Engineer: A proline set among glycines, in a loop beside a helical surface, marks this site on a bacterial DUF3303 domain-containing protein. The binder is a nanobody.

The target sequence is: MQHYLIVWSFPTVEGSWQSCPGFADYINGGCPGDQFDGFALQYRVCEPISGSGVAIVQATDIGKVWAHLGPWIEGYGIQFEVNAVVTDREFASMWPAVEAAAAVV

The starting nanobody is: QVQLQESGGGLVEAGGSLRLSCLGSGLVSSIYDEGWFRQAPGKEREFVASIQVKFGGTNYADSVKGRFTISRDNAKNTVYLQMSSLKPEDTAVYYCAGWLKEMKWVWGQGTQVTVSS

The predicted pose of the binder on its target:
Amino acid sequence: MQHYLIVWSFPTVEGSWQSCPGFADYINGGCPGDQFDGFALQYRVCEPISGSGVAIVQATDIGKVWAHLGPWIEGYGIQFEVNAVVTDREFASMWPAVEAAAAVV
Amino acid sequence: QVQLQESGGGLVEAGGSLRLSCLGSGLVSSIYDEGWFRQAPGKEREFVASIQVKFGGTNYADSVKGRFTISRDNAKNTVYLQMSSLKPEDTAVYYCAGWLKEMKWVWGQGTQVTVSS
């Protein structure tokens, strides 16, 4: 499972405001799209004043991340930035190989 | 508009099995996710299981993991909940629900499941 950082934003305040009832309903209904085979949402925080937010997810591949985001893109036109990220422990475990590769140069 | 109709509820002994069905009709292409919720007397409605319509990904409440299986027949627009190792605490009205592209829930009328000891 790979970690991804997801940053969303609405292009307009009106779009953000219009999304609030639907997002509240989604959450109150148990967030059905937040967990599925090959995808798990770990954390989500919202910035409702700015119409943005951040999530950390795990997925087997970017296609699973796209499957999660698709309904939100289609339904609300939300803009997403998605970056592959690593945990602090993964960072530490990767460094010896990165250091070795840099030494060859 | 989307309509959902549950069937397959009934009385079953503890340890038994039951299969619920949910038939979708109308504009079913608007359903992104479909699933089951339940409500026991005096309790809030709680999530049981869900399935992605297009990708087949499934999700389960911890209380039913390993005992319940959700599946979907896309050709028949039907979602199934196979319940096994049933316990008295599984007694509830079970609701089929769909999460629509309009970002709202559509609900069935519910089917009673009663598990006797």

How do they meet?

Analyst: All structures and outcomes here are computed, with changes in binding judged from predicted complexes and never measured at the bench. Numbering runs sequentially along each chain, without an antibody scheme.

That proline is the target's P32. The binder's W105, in CDR3, lies against it and against target D25 and G29. Two other CDR3 residues, W99 and M103, cover the helical patch around target G22 and W72. In CDR1, Y32 rests on target P71, while Q52, F55 and N59 in CDR2 meet target F36, A67 and Q35 respectively. Each round modifies the incumbent, the best design so far.

Engineer: What happens with Y32->F + W99->F?

Analyst: The variant is predicted to bind worse. Phenylalanine lacks the hydroxyl that Y32 can use for its hydrogen bond to target E74. It is also smaller than W99, which spans target G22, D25, Y26 and W72. The complex has no reliable placement, so either loss could be responsible.

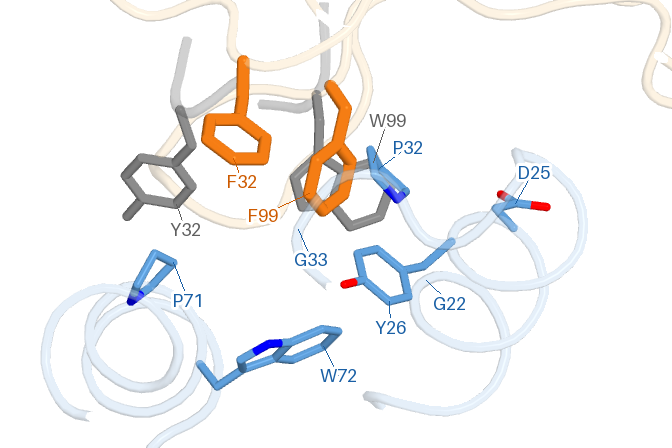
W99->F and Y32->F are shown near target D25, Y26, P71 and W72, with old side chains gray, new ones orange and target residues blue. Each close-up shows one of several predicted models, with close polar atoms joined by dashes; the description keeps to bonds found in a majority of the models.

Engineer: And Y32->K + F55->P?

Analyst: Predicted binding is worse than for the starting design. The original rings lie on target P71 and A67, and the variant cannot be placed confidently. Lysine might in principle pair with target E74, but both aromatic surfaces are gone, and proline may distort CDR2.

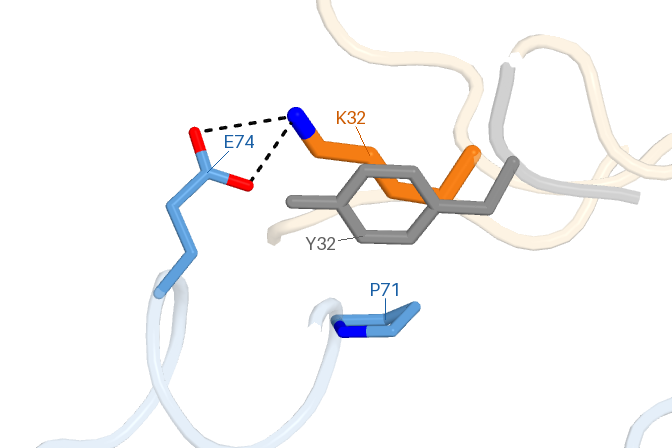
Y32->K is shown beside target P71 and E74.

Engineer: How about Y32->L + F55->Y at the same positions?

Analyst: That pair is also predicted to bind worse. Leucine is hydrophobic, but its side chain cannot hydrogen-bond to target E74, while tyrosine adds a polar group to the ring touching target A67. With no dependable pose, the two effects remain guesses.

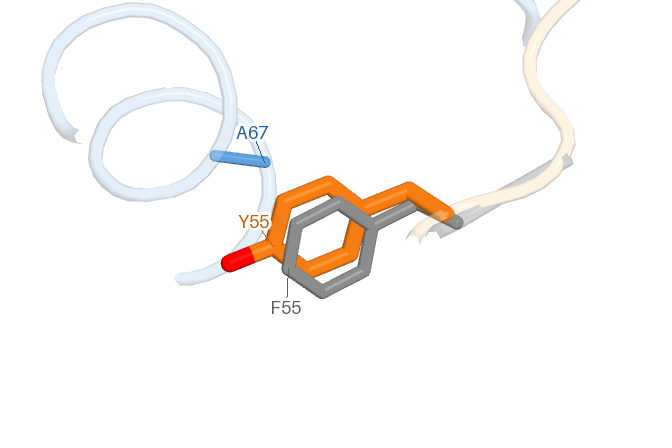
F55->Y is shown near target A67, with the variant laid onto the earlier design's pose.

Engineer: What does Y32->A + T58->D do?

Analyst: It is predicted to bind worse. Alanine removes the ring that covers target P71. The binder's T58, in CDR2, only grazes target F36 and D37, and an aspartate there might be repelled by D37, though the new geometry is too uncertain to tell.

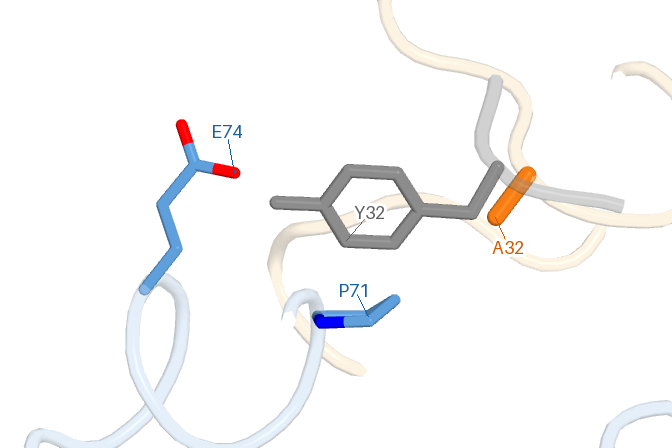
Y32->A is shown with target P71 and E74.

Engineer: Then Y32->F + S50->D?

Analyst: Worse binding is predicted, with no settled pose. Besides removing the hydroxyl near target E74, this puts a charge on CDR2 where serine brushes target P32. A proline ring offers a carboxylate no partner, which may add to the cost.

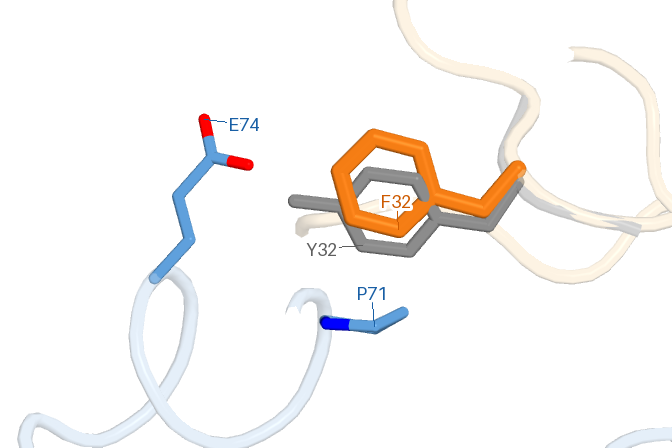
Y32->F is shown near target P71 and E74, with the variant overlaid on the earlier design's pose.

Engineer: What about G57->A + W105->L?

Analyst: This one is predicted to bind worse, so the starting design remains the incumbent. W105 covers target D25, G29 and P32 and hydrogen-bonds to the backbone of D25. Leucine has neither the broad face nor the ring NH. G57, in CDR2, only skims target F36. The variant's placement is uncertain, and neither swap can take the blame alone.

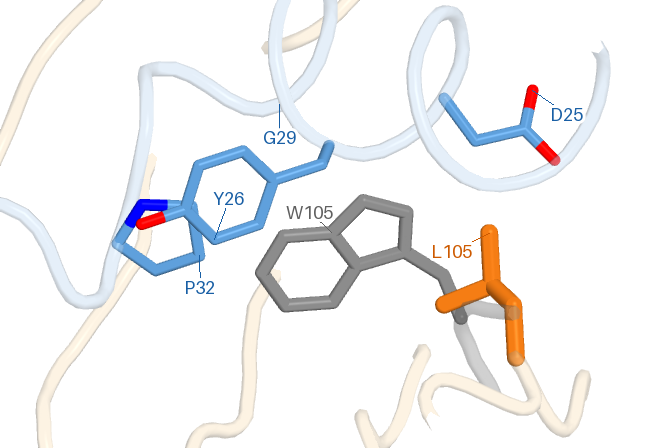
W105->L is shown among target D25, Y26, G29 and P32.

Engineer: How does D33->Y + Q52->F fare?

Analyst: It is predicted to bind better, and both swaps carry forward. In CDR1, the binder's D33 hardly reaches target P32 and G33, whereas Y33 lies against both and against target Y26. F52 keeps the contact with target F36 and adds target G33. Glycine leaves the backbone exposed, so flat rings plausibly suit this loop.

Elsewhere, the binder's framework F47 settles on target G29 and G30, its F55 gains target F36, and its N59 comes away from target Q35. The credit belongs to the pair.

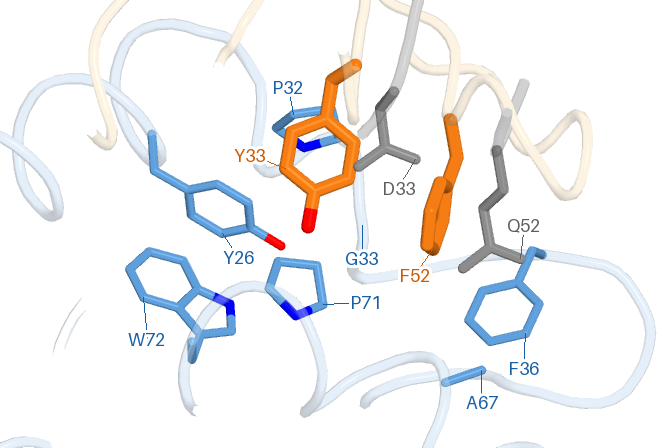
Q52->F and D33->Y are shown with target Y26, P32, G33 and F36.

Engineer: From that incumbent, what comes of Y33->F + N59->L?

Analyst: The prediction is far worse binding, without a trustworthy pose. The binder loses the hydroxyl from the ring lying on target Y26, P32 and G33, along with a polar side chain that lightly touches target G30 and C31. Those contacts do not explain so large a drop.

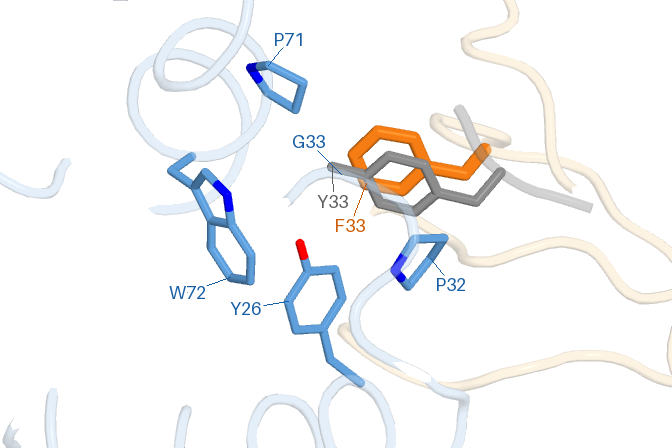
Y33->F is shown near target Y26, P32, G33 and P71.

Engineer: And Y32->F + F52->N?

Analyst: It is predicted to bind worse. F32 still touches target P71 and E74, though without the hydrogen bond. N52 gives up the packing on target G33 and F36 and merely brushes A67. Losing that ring is a plausible cause, but the round does not isolate it.

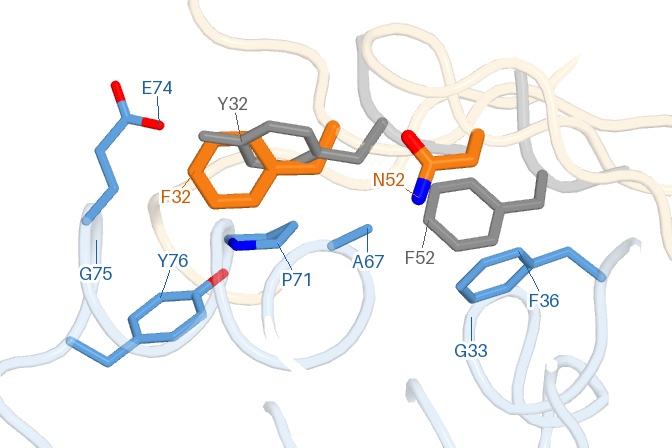
Y32->F and F52->N are shown with target G33, F36, A67, P71 and E74.

Engineer: What follows from Y33->L + N59->P?

Analyst: That variant is predicted to bind much worse and has no reliable placement. Branched leucine probably cannot match tyrosine's flat contact with target Y26, P32 and G33. The binder's N59 makes little contact, but proline there could disturb the backbone of CDR2.

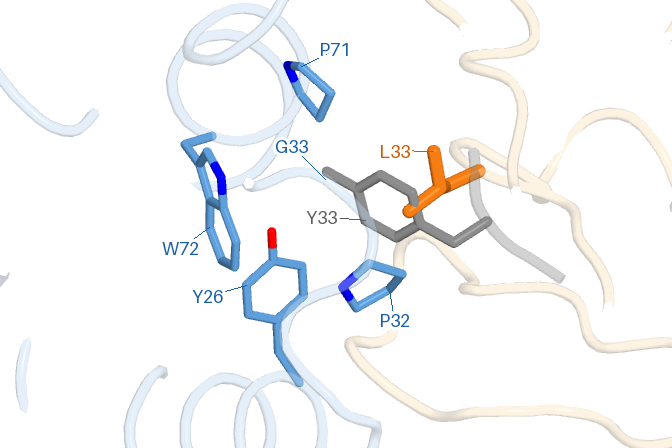
Y33->L is shown beside target Y26, P32, G33 and W72.

Engineer: What about Y32->F + F55->E?

Analyst: Better binding is predicted, making this the new incumbent. E55 preserves the contacts with target F36 and A67 and adds a salt bridge to target K64. F32 rests on target P71 and E74 without the hydrogen bond. Since Y32->F also appears in three losing pairs, the charge pairing is an attractive explanation, although neither swap is tested alone.

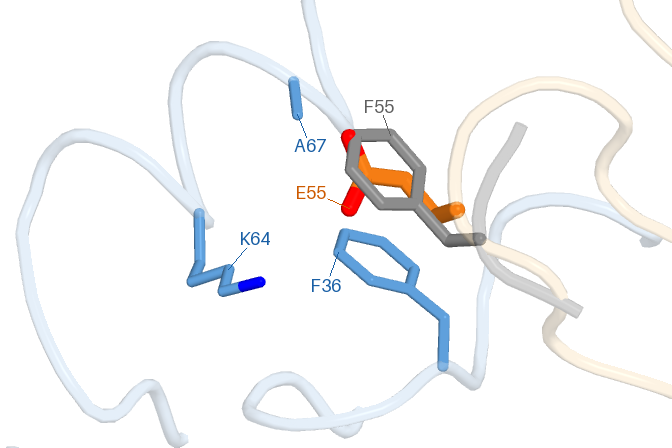
F55->E is shown with target F36, K64 and A67.

Engineer: How does Y33->W + F52->L compare?

Analyst: It is predicted to bind far worse. In the incumbent, Y33 touches target P71 as well as Y26, P32 and G33, and tryptophan may be too large for that space. Leucine also removes the ring lying on target G33 and F36. The variant's own contacts are unresolved.

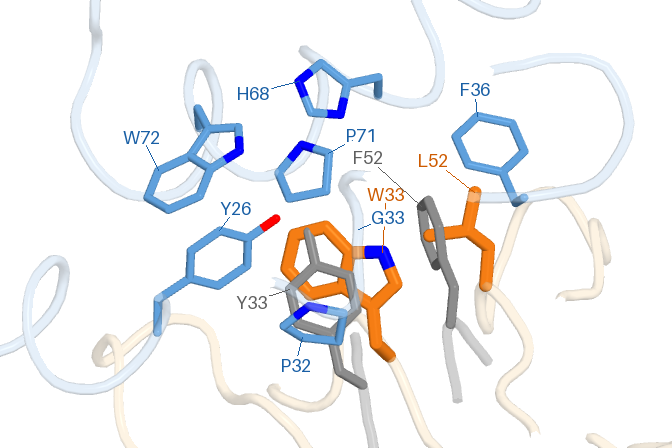
Y33->W and F52->L are shown among target Y26, P32, G33, F36 and P71.

Engineer: And Y33->L + S50->H?

Analyst: Predicted binding is much worse, with no firm pose. Leucine again replaces the ring between target P32 and P71. The binder's small S50 now sits against target P32, so histidine could crowd the same proline.

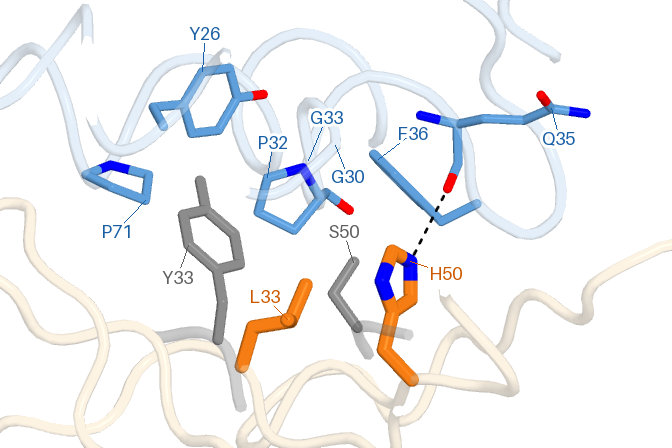
Y33->L and S50->H are shown near target Y26, G30, P32, G33 and F36.

Engineer: What does F32->W + Y33->W give?

Analyst: A design predicted to bind far worse. Both incumbent rings touch target P71, with F32 also on target E74 and Y33 reaching the loop. Two adjacent tryptophans may overfill that region, though no dependable structure shows a clash.

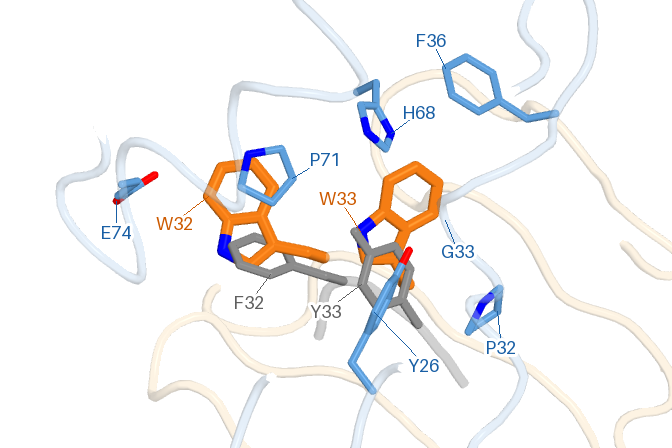
Y33->W and F32->W are shown with target Y26, P32, H68, P71 and E74.

Engineer: Then F32->D + G57->D?

Analyst: Again, far worse binding is predicted, and the pose is uncertain. D32 replaces a ring on target P71 with a negative charge near target E74, probably a poor match for both. The binder's G57 only skims target Q35 and F36, but its flexibility may matter to CDR2.

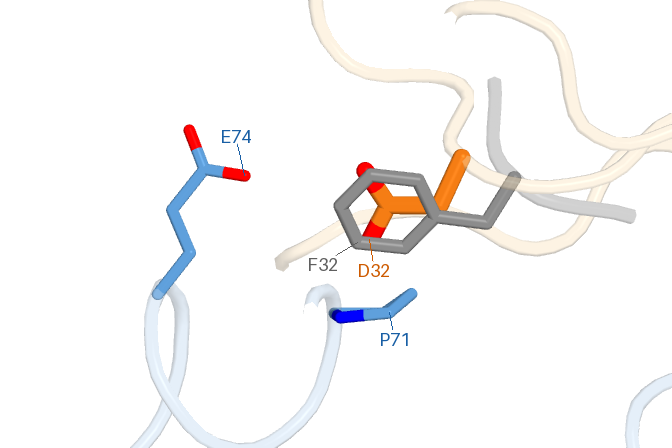
F32->D is shown beside target P71 and E74.

Engineer: How about F32->R + Y33->D?

Analyst: This pair is predicted to bind much worse, with no convincing placement. Arginine could complement target E74, but it displaces the ring on target P71. Position 33 returns to the aspartate that scarcely reaches the target in the starting design. Losing both CDR1 rings likely outweighs any charge attraction.

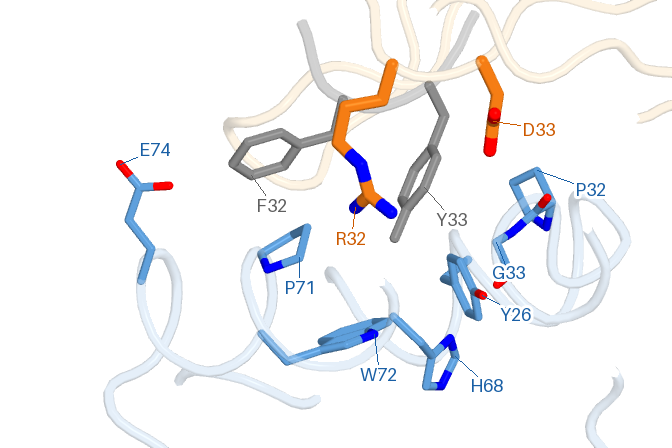
Y33->D and F32->R are shown near target Y26, P32, P71 and E74.

Engineer: What happens with L100->I + E102->Q?

Analyst: The variant is predicted to bind better, and both CDR3 swaps are kept. Neither leucine nor isoleucine at 100 holds a consistent contact with the target. Nor does E102, and Q102 only grazes target Y76. Loop shape or the removal of a negative charge might matter, but the contacts do not account for the gain.

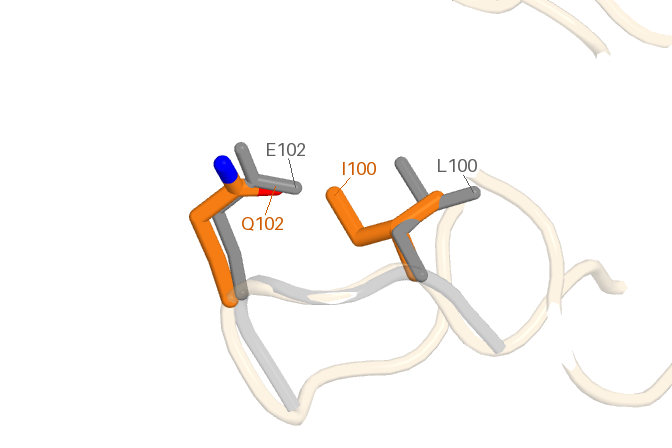
E102->Q and L100->I are shown with no target residue close enough to be drawn.

Engineer: And Y33->F + T58->L?

Analyst: It is predicted to bind worse. F33 retains tyrosine's contacts with target Y26, P32, G33 and P71, and L58 brushes target Q35 as threonine does. However, the binder's F32 loses its packing on target E74, and its S50 loses that on target P32. This suggests a small shift in seating, which either swap could cause.

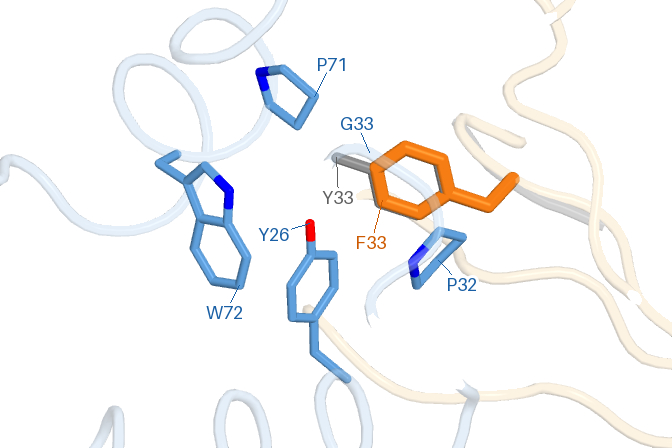
Y33->F is shown with target Y26, P32, G33, P71 and W72.

Engineer: Which design comes out best overall?

Analyst: The one carrying Y32->F + D33->Y + Q52->F + F55->E + L100->I + E102->Q. It is predicted to bind far better than the start, with moderate confidence in the modelled interface.

Its sequence is: QVQLQESGGGLVEAGGSLRLSCLGSGLVSSIFYEGWFRQAPGKEREFVASIFVKEGGTNYADSVKGRFTISRDNAKNTVYLQMSSLKPEDTAVYYCAGWIKQMKWVWGQGTQVTVSS

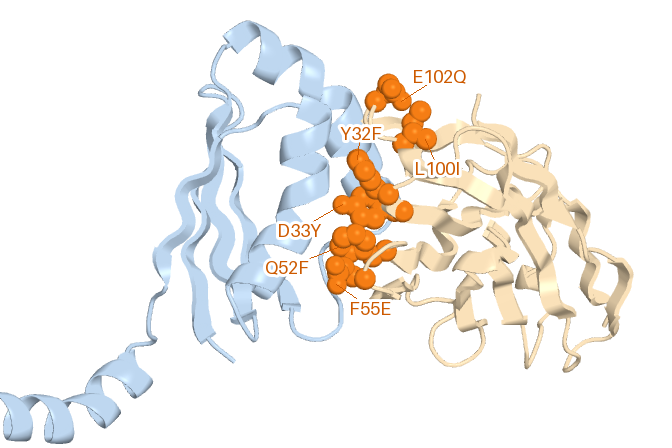
The whole final complex is shown with the target pale blue, the binder pale orange and the side chains that differ from the start as orange spheres.

Engineer: What does this target want from a binder?

Analyst: The predictions favor aromatic rings against its prolines and glycines. On the binder, that means tyrosine at 33, spanning target Y26, P32, G33 and P71, and phenylalanine at 52, on target G33 and F36. Position 32 suits phenylalanine or tyrosine against target P71, and its hydrogen bond appears dispensable. Framework F37 and F47 cover target G29, while a small serine at 50 fits beside target P32.

In CDR3, the favored design keeps W99 on target G22, D25 and Y26, M103 on target G22, W72 and Y76, and W105 with its hydrogen bond to the backbone of target D25. M103 and the framework rings are never varied, so their support comes from contacts alone. Glutamate is favored at 55, although its salt bridge to target K64 is absent from the final model. I100 and Q102 are favored together for unclear reasons.

Every round pairs two swaps, so rules for single positions remain inferences. With that limit, the predictions argue against replacing Y33, shrinking F52 or the tryptophans at 99 and 105, putting a charge at 32, adding bulk or charge at 50, and introducing proline into CDR2.